Designing a minibinder against a Myroides sigma factor

The target is a sigma-70 family RNA polymerase sigma factor from Myroides, possibly just one domain of the protein. The site is helical, with a mix of aromatic, aliphatic, polar and acidic side chains.

Target sequence: MNTAKDKWITTYYNLHWDVLYQYSYNILRDQTLASDVVQDVFISIWDNYDSLAIDNAKAYLITAVKNKSLYYLKKVPFNTIQLESVYHVLTEHELLTNEEESLFKEQLLQLIYNKAQEVLPKRCLEIFNLRFYSHQSYKEIASKLAISESTVENQISKALKTLKSTLPYSLDFYFLLFYLFPTSDYYQIVM

The binder has 63 residues and meets the site mainly through two helices.

Starting design: MSERLRRLSDRYFAYAISLLRAARSAGRRERRRLEAELAEVKRRWRAAVVDPDAYDELMEEMA

This is the structural model for those sequences.
Amino acid sequence: MNTAKDKWITTYYNLHWDVLYQYSYNILRDQTLASDVVQDVFISIWDNYDSLAIDNAKAYLITAVKNKSLYYLKKVPFNTIQLESVYHVLTEHELLTNEEESLFKEQLLQLIYNKAQEVLPKRCLEIFNLRFYSHQSYKEIASKLAISESTVENQISKALKTLKSTLPYSLDFYFLLFYLFPTSDYYQIVM
Amino acid sequence: MSERLRRLSDRYFAYAISLLRAARSAGRRERRRLEAELAEVKRRWRAAVVDPDAYDELMEEMA
């Protein structure tokens, strides 16, 4: 049995478990998954110790926990609880690479699309999709549907209110919209 | 997090490593048995994270 391996694991497990768990929990917002991530990382290192070259233990462990946590986040079907988790991750810029951020942005867009299909009335949904997924201005939507711009604005406001009421972070909902749909007029949405 | 969660984690990790160590020195049939045992213990450990009754049962068994 490799004594250096056992010493390494014991030392850094005891030293970093709490920080690693909290890091994963901040991403996953699930005690079982976060605990699972930390345990899987240490078991993987134990199992592959002789083939690993670890220069900085803490940096390696943080990176491994981040990668495993993001893997679990991708595997679980998105719901409103996971939207909260992904929002938290995205607002802490140092947790994701640009490619990882782009991937989670795509997942967030799909989640919002699916929720809108589920909760918005047909006409409201049509206008919402034209605005946010077809990127049409209020004027373009009004012309296309032969309605006033005021009607388009009212339907968008209704759609956003309905979506906000179904999401757990209602105070931060408009920030999420600006993040995902940067062409929106933030003065009209925020105040 | 909690002292309970850390205590559970420490006990599970020690037990999991002992099973893995045994599996790495075992023949093919015994290795499969130990790996199946590890998978079952992991399932119970996951339940014990959030369920106090599962926690108590598992901690007694692993003692």
């Amino acid at each position: 049995m490799n004594t250096a391996k056992d010493k390494w694991i014991t030392t850094y497990y005891n030293l970093h478990w709490d920080v690693l768990y909290q890091y994963s929990y901040n991403i996953l917002r699930d005690q079982t998954l976060a605990s699972d991530v930390v345990q899987d990382v240490f078991i993987s290192i134990w199992d592959n110790y002789d083939s690993l070259a670890i220069d900085n233990a803490k940096a390696y462990l943080i990176t491994a926990v981040k990668n495993k946590s993001l893997y679990y986040l991708k595997k679980v079907p998105f719901n409103t609880i996971q939207l909260e988790s992904v929002y938290h991750v995205l607002t802490e810029h140092e947790l994701l690479t640009n490619e990882e951020e782009s991937l989670f942005k795509e997942q967030l867009l799909q989640l919002i699309y699916n929720k809108a299909q589920e909760v918005l009335p047909k006409r409201c949904l049509e206008i919402f999709n034209l605005r946010f997924y077809s990127h049409q201005s209020y004027k373009e939507i009004a012309s296309k549907l032969a309605i006033s711009e005021s009607t388009v604005e009212n339907q968008i406001s209704k759609a956003l209110k309905t979506l906000k009421s179904t999401l757990p972070y209602s105070l931060d909902f408009y920030f999420l919209l600006f993040y995902l749909f940067p062409t929106s007029d933030y003065y009209q949405i925020v105040m | 997090m909690s002292e309970r969660l850390r205590r559970l984690s420490d006990r599970y990790f020690a037990y999991a490593i002992s099973l893995l160590r045994a599996a790495r020195s075992a023949g093919r049939r015994e290795r499969r048995r130990l790996e199946a045992e590890l998978a079952e213990v992991k399932r119970r450990w996951r339940a014990a994270v959030v369920d106090p009754d599962a926690y108590d049962e598992l901690m007694e068994e692993m003692a």

Every structure and binding outcome here comes from prediction, and none from measurement. Each round mutates the baseline, the best design so far, and is compared with it. Mutations always refer to the binder.

1. I17V+V49I. Binder I17, in the first helix, packs against target W46, and V49, in the second, against target Q31 and T32. The pair likely disfavors complex formation, so the baseline stays. No reliable pose emerges, and we cannot tell whether the smaller residue at 17 or the larger one at 49 is responsible.

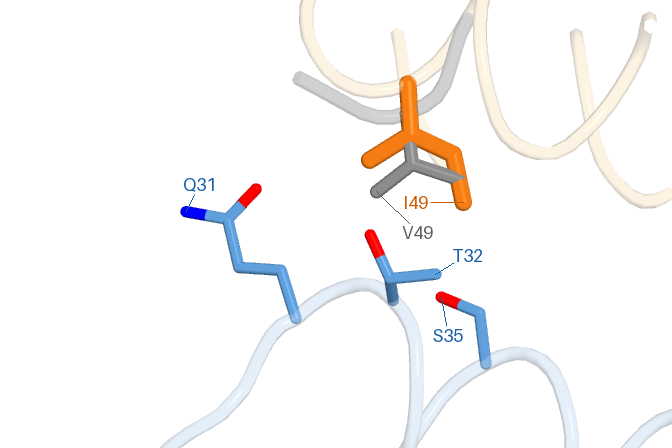
V49I near target Q31, T32 and S35, with the old side chain in gray, the new one in orange and target residues in blue. Each close-up shows one of several predicted models, with close polar atoms joined by dashes; a bond that most other predictions lack is treated as absent in the text.

2. R46E. In the second helix, R46 rests on target T32 and forms a salt bridge with D36. Predicted binding drops sharply, and the mutation is discarded. The variant cannot be placed with confidence. Presumably glutamate turns an attraction to D36 into a repulsion.

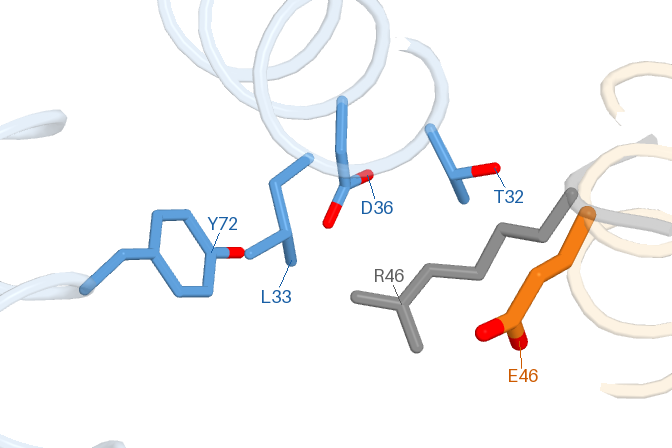
R46E laid onto the baseline pose, beside target T32, L33, D36 and Y72.

3. W45Y. This second-helix tryptophan lies against target S35, D36 and Q39. The mutation greatly strengthens modelled binding and enters the baseline. Tyrosine still packs on S35 and Q39 and adds a hydrogen bond to S35. Binder R46 now packs against D36, although binder S9 loses several hydrogen bonds. A smaller ring with a hydroxyl may suit this polar patch better.

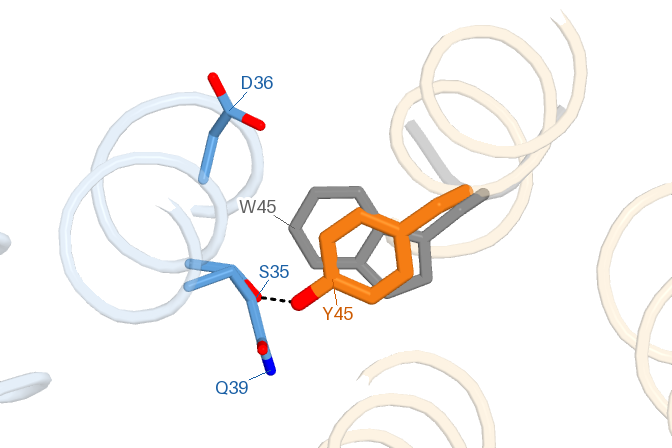
W45Y beside target S35, D36 and Q39.

4. M1P+R28G. The N-terminal M1 only grazes target W17, D18 and Y21, while R28, in a loop, makes no lasting target contact. The result is probably a better binder, and both mutations are carried forward. P1 settles against all three residues, G28 remains out of contact, and binder L20 gains packing on target D47. Proline may seat the terminus and glycine may ease the loop, but their contributions cannot be separated.

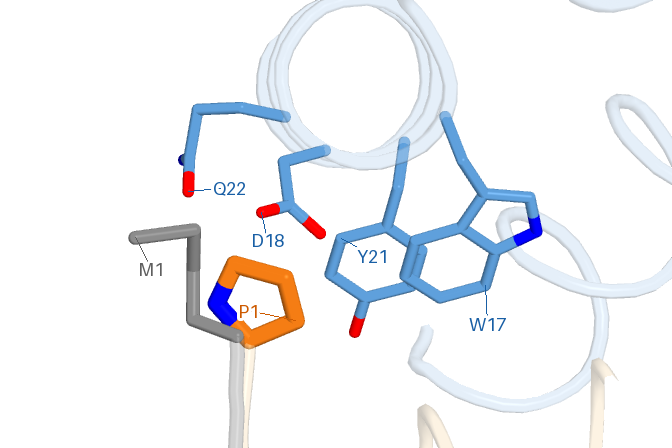
M1P near target W17, D18, Y21 and Q22.

5. Consider L20Y, in the first helix, where leucine packs against target W46 and D47. Predicted binding becomes much worse, and leucine stays. Tyrosine keeps W46 and reaches target I43 but leaves D47. The ring may be too bulky or rigid to sit as leucine does.

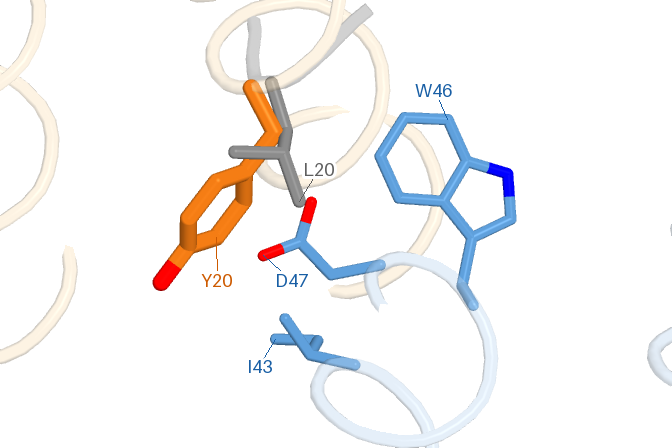
L20Y beside target I43, W46 and D47.

6. L5K+D10N. In the first helix, L5 packs against target W17 and Y21, and D10 brushes target Y13. This binder is predicted to be far weaker than the baseline and is set aside. K5 retains both aromatic contacts and hydrogen-bonds to target Q31, while N10 skims Y13 and N14. Elsewhere, contacts shift, and binder Y45 loses its hydrogen bond to S35. Placing a charge against aromatic rings may be costly, though either mutation could be responsible.

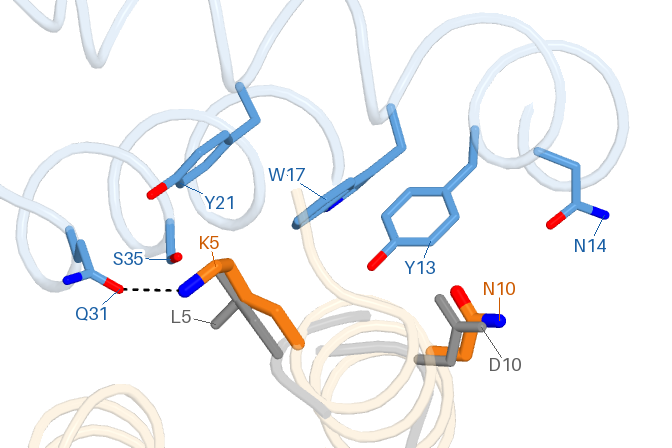
L5K+D10N among target Y13, N14, W17, Y21, Q31 and S35.

7. K42P. From the second helix, K42 forms salt bridges with target D36 and D40. The mutation likely disfavors complex formation strongly and is rejected. Proline holds no stable contact with the target. It removes the positive charge and, lacking a backbone NH, may also distort the helix.

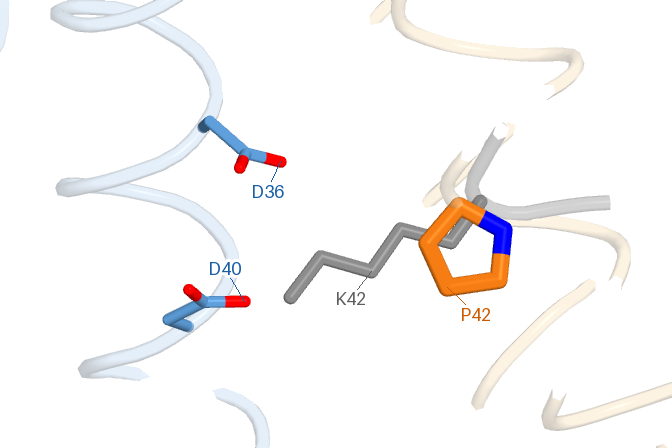
K42P near target D36 and D40.

8. Y12R+L20F. Both sit in the first helix, Y12 against target Q39 and L20 against target W46 and D47. Binding falls steeply in the model, so neither is kept. R12 retains Q39 and pairs with D36, while binder K42 loses both salt bridges, perhaps through competition. F20 trades D47 for I43, just as tyrosine did. That hints again at a poor fit for rings at 20, without isolating the cause.

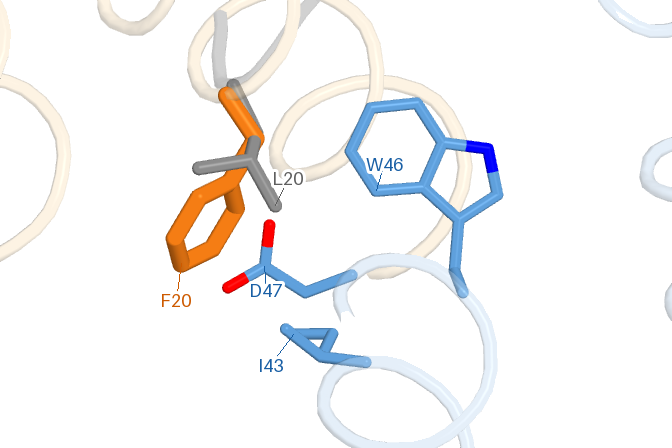
L20F beside target I43, W46 and D47.

9. K42A+R46A. K42 pairs with target D36 and D40. R46 packs on T32 and D36, pairs with D36 and hydrogen-bonds to target Y72. The double mutation severely weakens predicted binding, and the baseline stands. No dependable pose is found. Alanine introduces no repulsion, which suggests that the attraction supplied by one or both basic residues matters in itself.

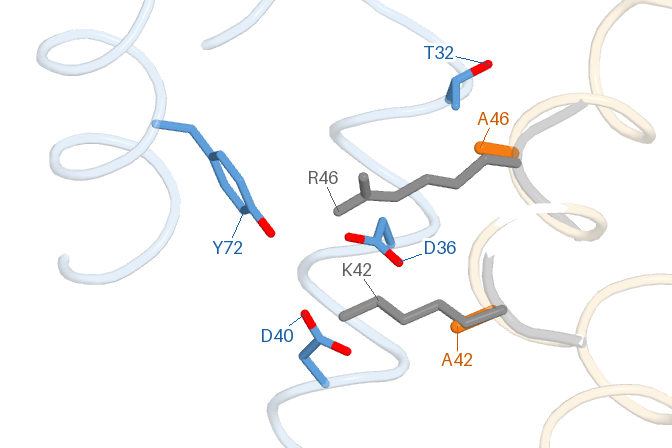
K42A+R46A laid onto the baseline pose, near target T32, D36, D40 and Y72.

10. F13L. In the first helix, F13 contacts target I9, Y13, Q39, F42 and I43. The variant is probably a better binder and becomes the baseline. Leucine touches only Y13 and I43, but binder Y12 and A16 now reach I43 too, and binder D10 gains a backbone hydrogen bond to target Y13. P1 loses touch with D18. The smaller side chain may let the helix settle closer, so fewer contacts at one position need not mean a poorer interface.

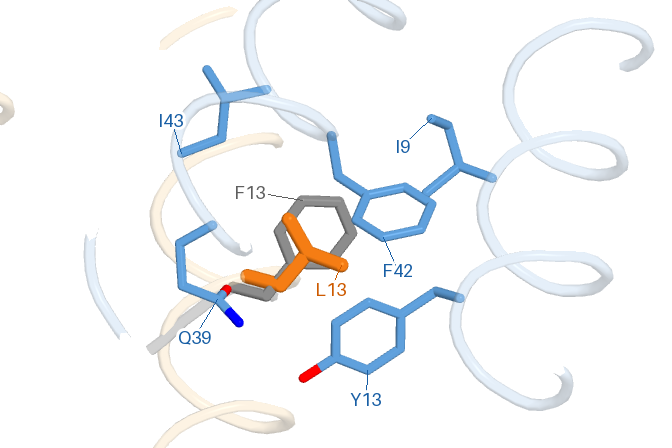
F13L among target I9, Y13, Q39, F42 and I43.

11. Consider P1W, at the terminus, where proline lies against target W17 and Y21. Predicted binding is about the same, and proline remains. Tryptophan packs on the same two rings, so its extra surface apparently adds little.

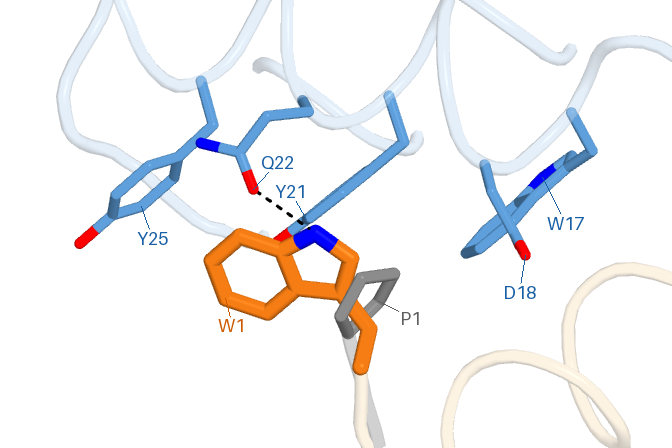
P1W near target W17, D18, Y21, Q22 and Y25.

12. R21A+K42E. R21, in the first helix, pairs with target D6 and packs on target W46. K42 pairs with D40 in the current baseline. The variant is a far weaker candidate by prediction and is dropped. It yields no trustworthy pose. Repulsion between E42 and the target's aspartates is plausible, but this round alone cannot separate that from the loss of R21.

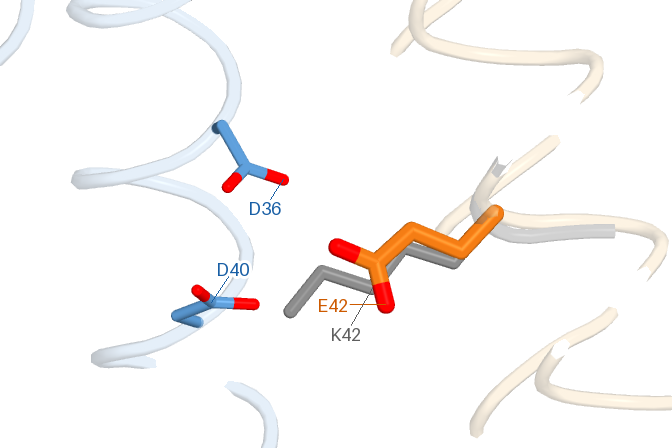
K42E laid onto the baseline pose, near target D36 and D40.

13. K42R+R46K. K42 pairs with target D40, while R46 packs on T32 and D36 and pairs with D36. The swap likely leaves complex formation largely unaffected, and the baseline is retained. R42 bridges both aspartates and hydrogen-bonds to target Y72. K46 keeps the packing but loses the salt bridge. With the charge preserved, gain and loss may roughly cancel.

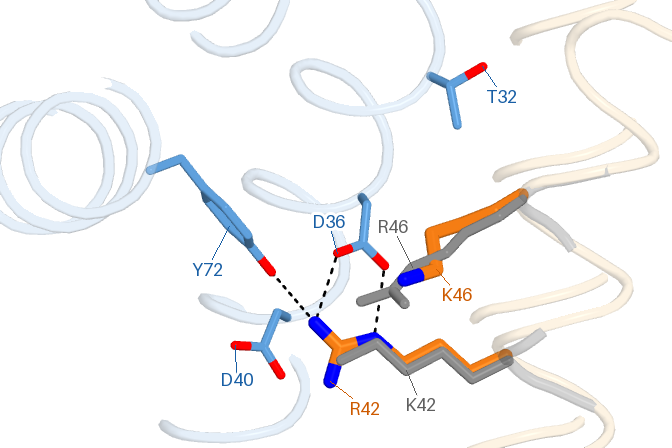
K42R+R46K beside target T32, D36, D40 and Y72.

14. K42Y. Here the lysine that pairs with target D40 is replaced on its own. Modelled binding drops sharply, so lysine stays. Tyrosine packs on D36 and hydrogen-bonds to it, but the salt bridge is gone, and binder D10, A16 and Y45 each lose a contact. A neutral hydrogen bond seems a poor substitute for positive charge, consistent with the other variants at 42.

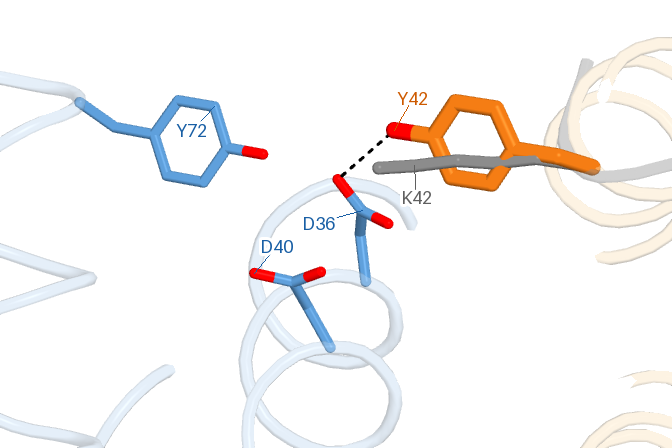
K42Y near target D36, D40 and Y72.

15. V49L. Valine in the second helix packs against target Q31 and T32. The mutation weakens predicted binding and is not adopted. Leucine keeps T32 but shifts from Q31 to S35, while binder Y45 loses its packing on S35 and binder R46 its packing on D36. The longer side chain may crowd its neighbours, which would also fit the isoleucine in round 1.

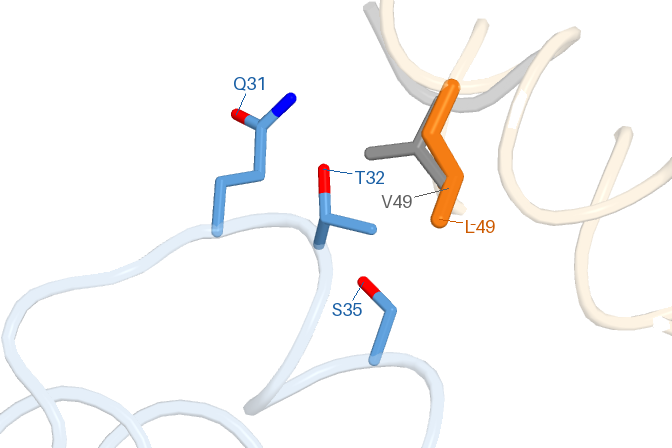
V49L beside target Q31, T32 and S35.

16. R21A. This first-helix arginine pairs with target D6 and lies against target W46. The change is probably neutral for binding, and the baseline is unchanged. Alanine still touches W46, and binder L5 gains a contact with S35. The D6 salt bridge therefore appears dispensable, which points to K42E as the main cause of the loss in round 12.

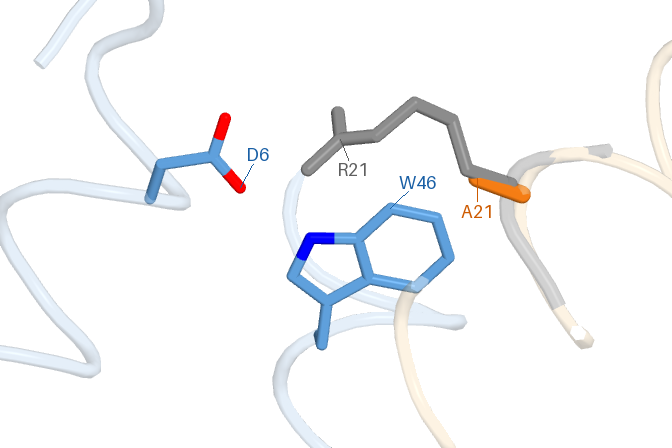
R21A near target D6 and W46.

The best design overall is the baseline from round 10, carrying M1P+F13L+R28G+W45Y. Its interface is modelled with confidence, and it is predicted to bind far better than the start.

Final design: PSERLRRLSDRYLAYAISLLRAARSAGGRERRRLEAELAEVKRRYRAAVVDPDAYDELMEEMA

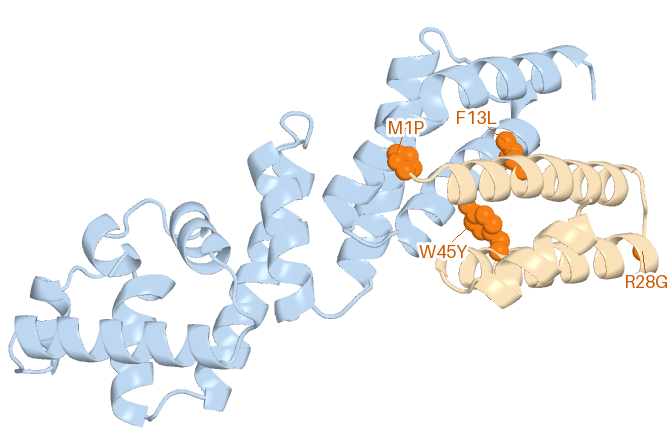
The final complex, with the target in pale blue, the binder in pale orange and side chains that differ from the start as orange spheres.

What does this target want from a binder? The predictions favor positive charge at binder positions 42 and 46, facing target D40 and D36, with lysine and arginine serving about equally well in either order. Along the same helix, they favor tyrosine over tryptophan at 45, against target S35 and Q39, and a compact valine at 49, against Q31 and T32.

On the first helix, they favor leucine over an aromatic ring at both 13, against target Y13 and I43, and 20, against target W46 and D47. Binder L5, Y12 and I17 pack on the target and are sensible to retain, although none was changed alone. Position 1 accepts proline or tryptophan, and position 21 can do without its charge. The changes to avoid, on these predictions, are acidic or neutral replacements at the 42 and 46 pair, proline within that helix, and added bulk at 20 or 49.